# Nanobody variants against ribosomal processing cysteine protease Prp

The starting design is a nanobody (VHH) directed at ribosomal processing cysteine protease Prp from Fusobacteriota. All structures and binding effects here are computed, not measured.

Starting design: QVQLQESGGGLVQAGGSLRLSCTTSGFTIRYPRGSWFRQAPGEEREFVGAIWWKEGQTDYADSVEGRFTISRDNAKNTFYLQMNSLKTEDTAVYYCARKRPAIILDEPYSVYAVWGQGTQVTVSS

Target: MTEITLIRQDEEIVEFYGWNHAEYGEHGSDILCAAISMILQQGAAGILEYLSIPATYSTNNETGFLRLDLKTPDEEKLEKLDMTIHSYNQIVLKNKREINAILGSMVVMLDQLKEQYPKYMKIFEEEAN

A model of the two together, with the target as the first chain:
């Protein structure tokens, strides 16, 4: 079972995370978990590499955890980039259209997988505080 | 390969102005942070200011805010440090840098930087 949570603020995704752990030989779920992992990683790479936005990105390979959080900058990267939190928030705001396109595309693919494999994945939606 | 060259340094009287340039060759669009640092003799290199290339968002050290301005020119692959109301304390070698965050496929959680060679700014009283 893969569980994905989308955190929205004003209907825009500002954070997502998932628990996506493949188990050996279990029901062909290894292939589906790999596909979900690549979709989430494409969303994260679109933000982190393509847009170069230093958001918080966390993984745990033992649990299959992956999280991208646009609300919270990666503080070590901000320091090395000589960037304030204010400037981080401004570049996120100024890239809102591109962020929404990348993450919207990610959600389209997640929804298609959920329609094909409804017993193997769940998608939760929550509002940011 | 990204390479940087500073220019525009020199001698200027206190209260005067000077404009430094940092010209980039190679793949500059992949290094979204343009930064200026300075180093006086016997001192550690200190942050002066920086620009996020695409959006033009700037950050400045407290000691130069209001006197120094950073801008960029995409057509020339160049960013600038406009220094106004210069003080003798501004005397230093000025270095430019271009920076990018490393992410998923690179060495984990690092930042890559390319540095220029430096240009001397001397402010006389």

Numbering runs sequentially along each chain, without an antibody scheme. The binder's CDR2 lies along a target helix, with Trp52 against target Ile91 and Lys54, Glu55, Gln57, Thr58 and Asp59 making polar contacts between target Thr84 and Glu98. Binder Arg33, Ser35, Phe37, Phe47 and Lys99 gather around Asp82 in a target loop. In CDR3, Pro101 and Val111 rest on target Lys77 and Leu81, Ile103 meets target Glu49, and Ile104 lies against target Ala44, Ala45, Leu48 and Tyr57. This design is the initial running best.

1. The takeaway for p.Gln57His is that predicted binding deteriorates. Binder Gln57 hydrogen-bonds to target Ser87 and Lys94 and leans on Gln90 in the same helix. The candidate cannot be placed reliably, so its contacts are unknown, but a rigid imidazole may be unable to reproduce the bonds of a flexible amide. The starting design stays.

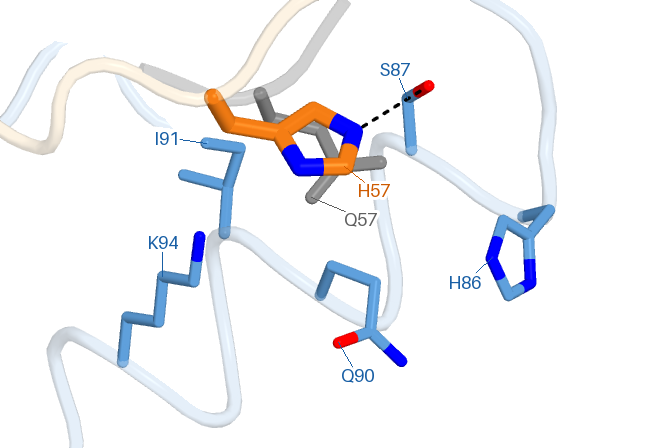
The site of p.Gln57His, with the old side chain in gray, the new one in orange and target residues, including Ser87, Gln90 and Lys94, in blue. In every panel, a dashed line is a polar contact in that particular model; a bond that most other predictions lack is treated as absent in the text.

2. Assuming the binder acquires p.Ala50Met + p.Ile103Leu, the complex is predicted to be far less stable. Binder Ala50 only grazes target Asp82, while binder Ile103 rests on target Glu49. No dependable pose emerges. Methionine may crowd the target loop, or leucine's different branching may disturb CDR3. Neither mutation is kept.

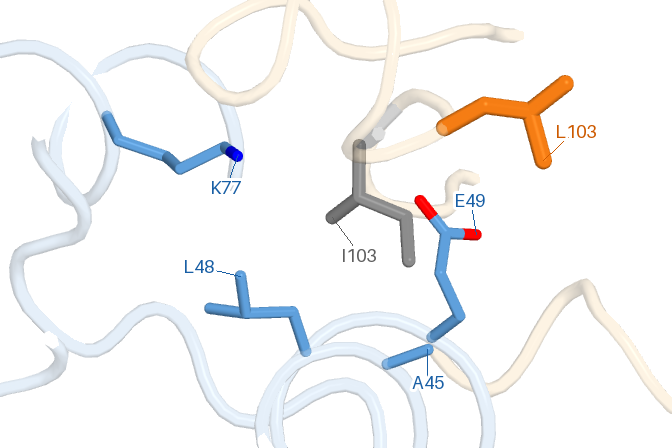
The site of p.Ile103Leu, with target Ala45, Leu48, Glu49 and Lys77.

3. If the binder takes on p.Ala50Ser + p.Asp59Ser, its engagement with the target is expected to be greatly impaired. Binder Asp59 hydrogen-bonds to target Thr84 and Ser87, and a shorter, neutral serine might not reach both. The candidate's placement is uncertain, however, and the added hydroxyl near target Asp82 could also matter. The pair is dropped.

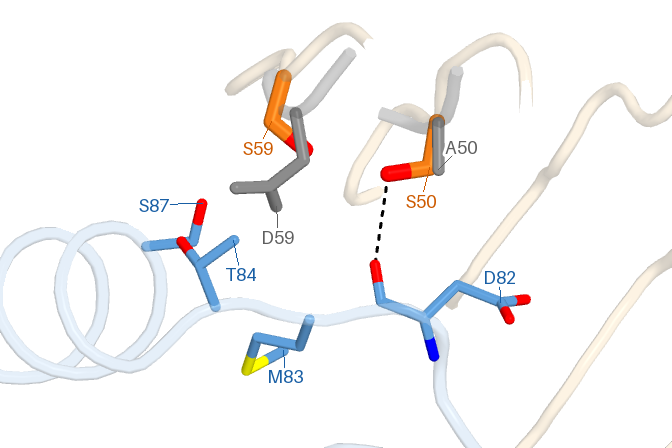
The sites of p.Ala50Ser + p.Asp59Ser, with target Asp82, Met83, Thr84 and Ser87.

4. With p.Ala50Val + p.Ala102Ser applied, predicted binding is sharply reduced. The two binder alanines brush target Asp82 and Lys77, respectively, and their replacements yield no trustworthy pose. Binder position 50 may have room only for a methyl group, although it has not been changed alone. Both alanines stay.

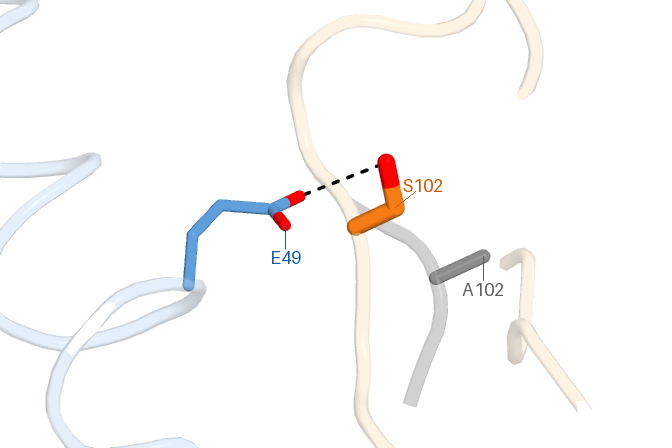
The site of p.Ala102Ser, with target Glu49.

5. Mutation set p.Pro32Thr + p.Ile103Leu; predicted standing against the running best: far below it. Binder Pro32 lightly touches target Ser52, and its ring may help shape CDR1. The candidate has no reliable placement. It shares p.Ile103Leu with candidate 2, which casts suspicion on that mutation without isolating it. The starting design remains the running best.

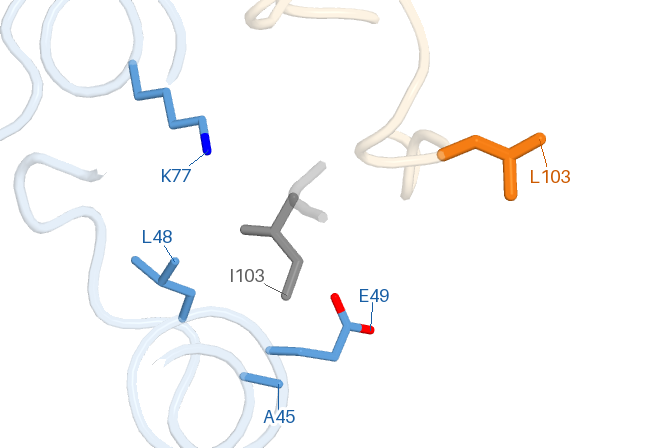
The site of p.Ile103Leu, with the variant laid onto the earlier design's pose beside target Ala45, Leu48, Glu49 and Lys77.

6. The takeaway for p.Leu105Glu is that predicted binding improves greatly. Neither side chain at this CDR3 position holds a steady target contact. Elsewhere, binder Pro32 settles against target Ser52 and binder Pro101 leaves target Lys77, which hardly explains so large a gain. A carboxylate may suit this part of the loop better than a hydrophobic group. This candidate becomes the running best.

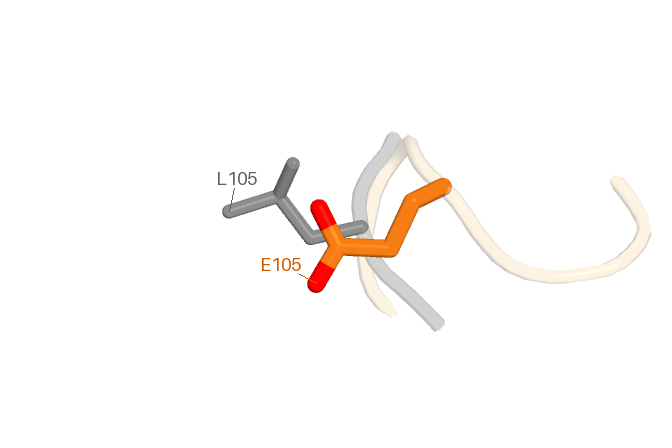
The site of p.Leu105Glu, with no target residue close enough to draw.

7. Assuming the binder acquires p.Lys99Ser + p.Ala102Val, the modelled complex is more stable. Binder Lys99 forms a salt bridge with target Asp82 and contacts target Lys80 and Leu81, whereas serine has no steady partner. Binder position 102 trades a glancing touch on target Lys77 for similar touches on target Pro54 and Leu81. The pose shifts: binder Ser35 loses its hydrogen bond to target Asp82, and binder Arg33 loses its packing. In exchange, binder Trp52 reaches target Pro54, the binder's Glu55 backbone bonds to target Lys94, and binder Ile103 and Glu105 lie along the target strand from Thr56 to Thr59. The new seating plausibly outweighs the lost bonds, though neither mutation can be credited alone. Both carry forward.

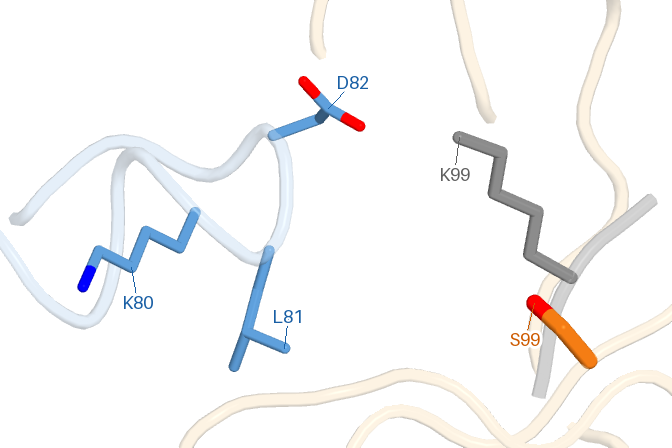
The site of p.Lys99Ser, with target Lys80, Leu81 and Asp82.

8. If the binder takes on p.Arg100Lys + p.Glu105Asp, its engagement is expected to be enhanced. Lysine preserves arginine's salt bridge with target Glu49. Aspartate keeps the hydrogen bonds to the backbones of target Tyr57 and Thr59, but gives up glutamate's contact with target Ser58 and its bond to the Thr59 side chain. The contacts do not explain the gain, though the smaller side chains may fit more easily. Both mutations join the running best.

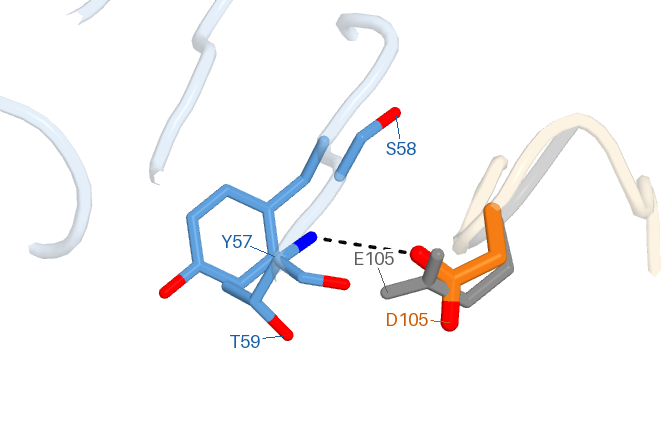
The site of p.Glu105Asp, with target Tyr57, Ser58 and Thr59.

9. With p.Arg33His + p.Glu55Asp applied, computed binding is much reduced. Binder Arg33 hydrogen-bonds to the backbone of target Leu81, which histidine scarcely reaches. Binder Asp55 retains the bonds to target Lys94 and Asn95 but loses glutamate's packing against target Ile91. Reduced reach at either site could be responsible, and the pair is set aside.

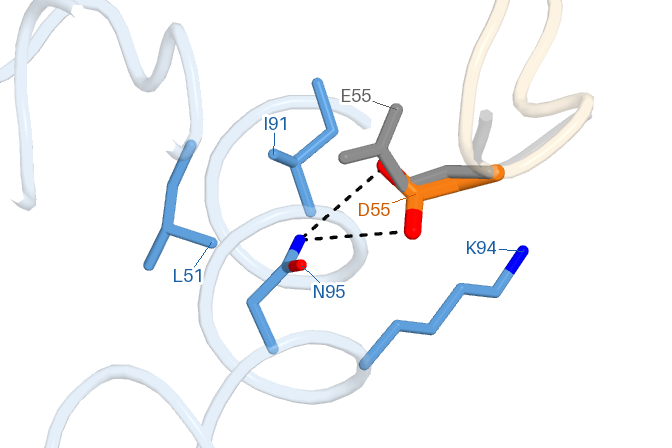
The site of p.Glu55Asp, with target Leu51, Ile91, Lys94 and Asn95.

10. Mutation set p.Arg33Ile + p.Tyr109Ile; predicted standing against the running best: below it. The side chain of binder Ile33 cannot donate arginine's hydrogen bond to target Leu81, while binder position 109 skims that same leucine before and after. New packing by binder Pro101 on target Met83 and binder Asp106 on target Lys77 appears not to compensate. The lost bond is a plausible but unisolated cause. Neither mutation is kept.

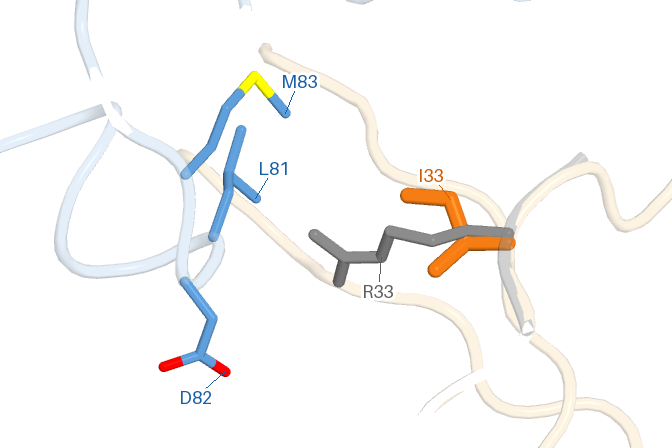
The site of p.Arg33Ile, with target Leu81, Asp82 and Met83.

11. The takeaway for p.Tyr109Arg is that predicted binding holds steady. Both side chains make only marginal contact with target Leu81, suggesting a tolerant position at the rim. Binder Lys100 gains a hydrogen bond to the backbone of target Leu48, and binder Asp106 packs against target Lys77, without clear benefit. The running best keeps Tyr109.

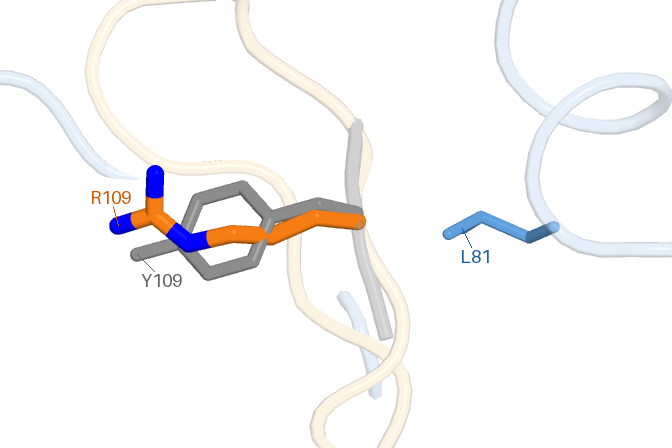
The site of p.Tyr109Arg, with target Leu81.

12. Assuming the binder acquires p.Ile103Tyr, the complex is predicted to be much less stable. Binder Ile103 nestles among target Thr56, Pro73 and Leu81 and pairs backbone to backbone with target Tyr57. Tyrosine instead lies against target Leu48, Pro54 and Tyr57 and bonds to the backbone of target Ala55. The pairing disappears, as do binder Lys100's salt bridge and some packing by binder Trp52 and Pro101. The ring seems too large for isoleucine's niche, and Ile103 stays.

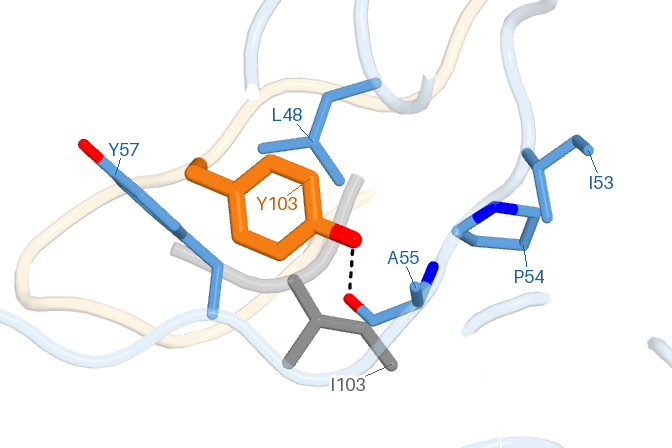
The site of p.Ile103Tyr, with the old binder laid onto the new pose near target Leu48, Pro54, Ala55 and Tyr57.

13. If the binder takes on p.Glu55Arg, its modelled engagement is severely impaired. Arginine adds a salt bridge with target Glu98 but loses contact with target Ile91. Binder Lys54 also loses its bond to target Asn95, and binder Gln57 lets go of target Ser87. A long cation beside Lys54 may unsettle CDR2. Since aspartate also misses target Ile91, glutamate's length probably matters too. The mutation is dropped.

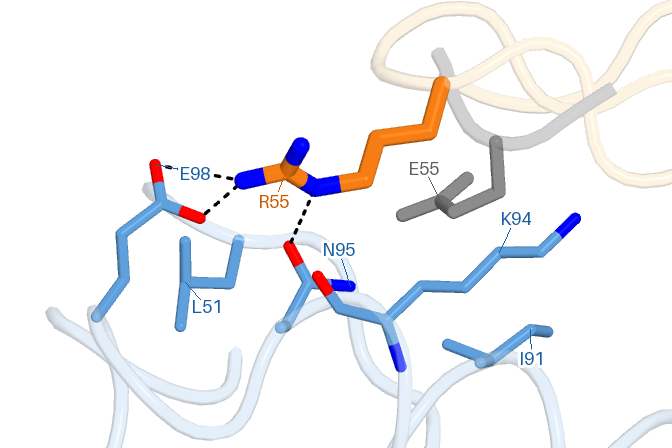
The site of p.Glu55Arg, with target Ile91, Lys94, Asn95 and Glu98.

14. With p.Asp105Asn + p.Asp106Ser applied, predicted binding is maintained. Binder Asn105 makes the same bonds to target Tyr57 and Thr59 as aspartate, suggesting that charge is dispensable there. Binder Ser106 only brushes target Lys77, replacing a salt bridge at no evident net cost. The running best is unchanged.

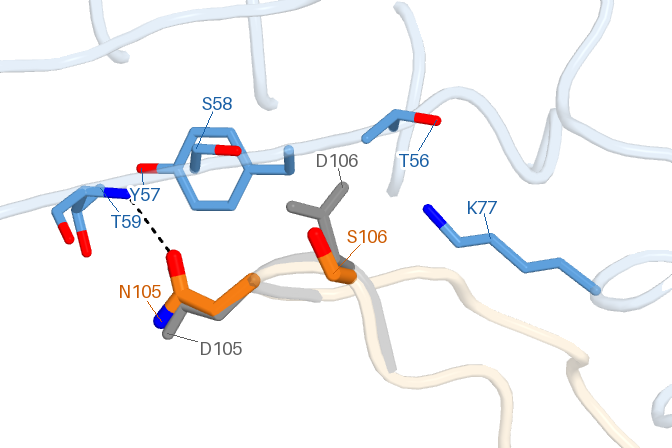
The sites of p.Asp105Asn + p.Asp106Ser, with target Thr56 through Thr59 and Lys77.

15. Mutation set p.Ser99Gly + p.Asp105Glu; predicted standing against the running best: about level with it. Binder position 99 has no steady target contact as either serine or glycine. Binder Glu105 keeps the strand bonds and adds packing against target Ser58, so the main contacts appear to tolerate either length. The pair is not carried forward.

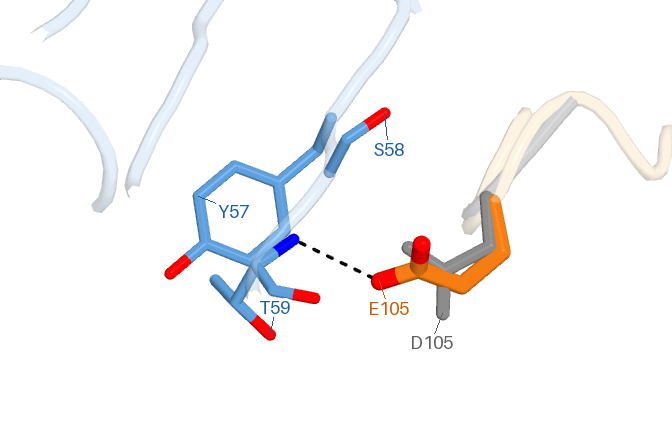
The site of p.Asp105Glu, with target Tyr57, Ser58 and Thr59.

16. The takeaway for p.Asp105Tyr is that predicted binding deteriorates sharply. Tyrosine loses the bonds to target Tyr57 and Thr59 and finds no steady partner. The pose shifts, giving binder Arg33 and Trp52 new contacts around target Leu81 and Asp82. Meanwhile, binder Trp52, Lys100 and Pro101 lose their interactions with target Pro54, Glu49 and Leu81, respectively. Together with the earlier leucine, this suggests that bulky, largely hydrophobic side chains suit the position poorly. Asp105 stays.

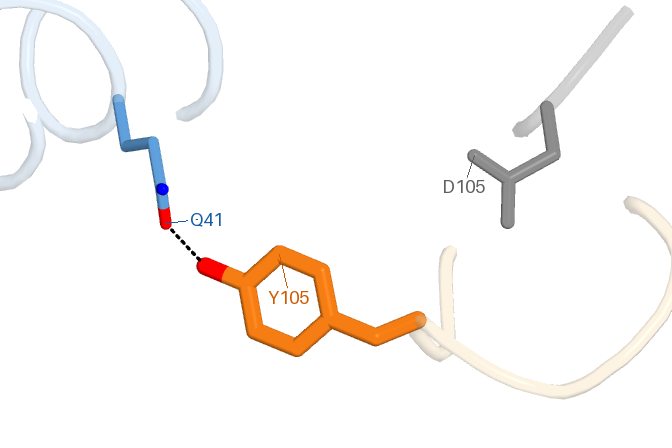
The site of p.Asp105Tyr, with the old binder laid onto the new pose near target Gln41.

The best design overall is candidate 8, which differs from the start by p.Lys99Ser + p.Arg100Lys + p.Ala102Val + p.Leu105Asp. Its predicted binding is far better than the starting design's, and its interface is modelled with confidence.

Final design: QVQLQESGGGLVQAGGSLRLSCTTSGFTIRYPRGSWFRQAPGEEREFVGAIWWKEGQTDYADSVEGRFTISRDNAKNTFYLQMNSLKTEDTAVYYCARSKPVIIDDEPYSVYAVWGQGTQVTVSS

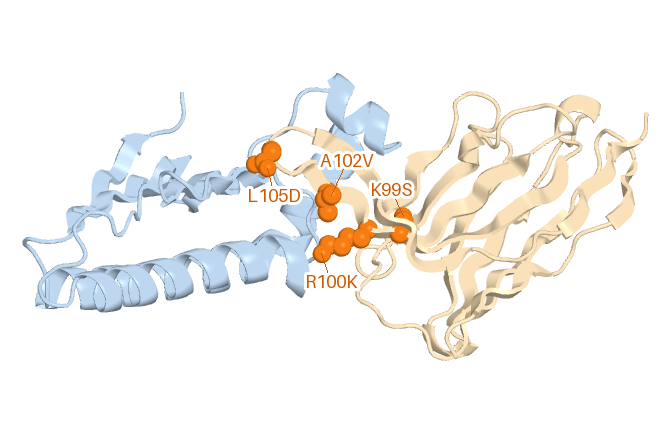
The whole final complex, with the target in pale blue, the binder in pale orange and side chains that differ from the start as orange spheres.

Against this target, the predictions favor a binder that holds the helix from Ser87 to Glu98 with CDR2 and pairs with the strand around Tyr57 through CDR3. In CDR2, they favor glutamate at 55 and glutamine at 57, alongside the packing of Trp52 and the polar contacts of Lys54 and Asp59. In CDR3, they favor a compact, branched isoleucine at 103 and a modestly sized polar residue at 105, where aspartate, glutamate and asparagine all appear acceptable. Evidence from paired mutations also supports a small residue at binder position 99, lysine at 100 facing target Glu49, and retaining binder Ala50 and Arg33, the latter bonded to the backbone of target Leu81. Binder positions 106 and 109 look more permissive. The predictions disfavor tyrosine at binder position 103, leucine or tyrosine at 105, histidine at 57, and arginine at 55, whose new salt bridge comes with the loss of neighboring contacts.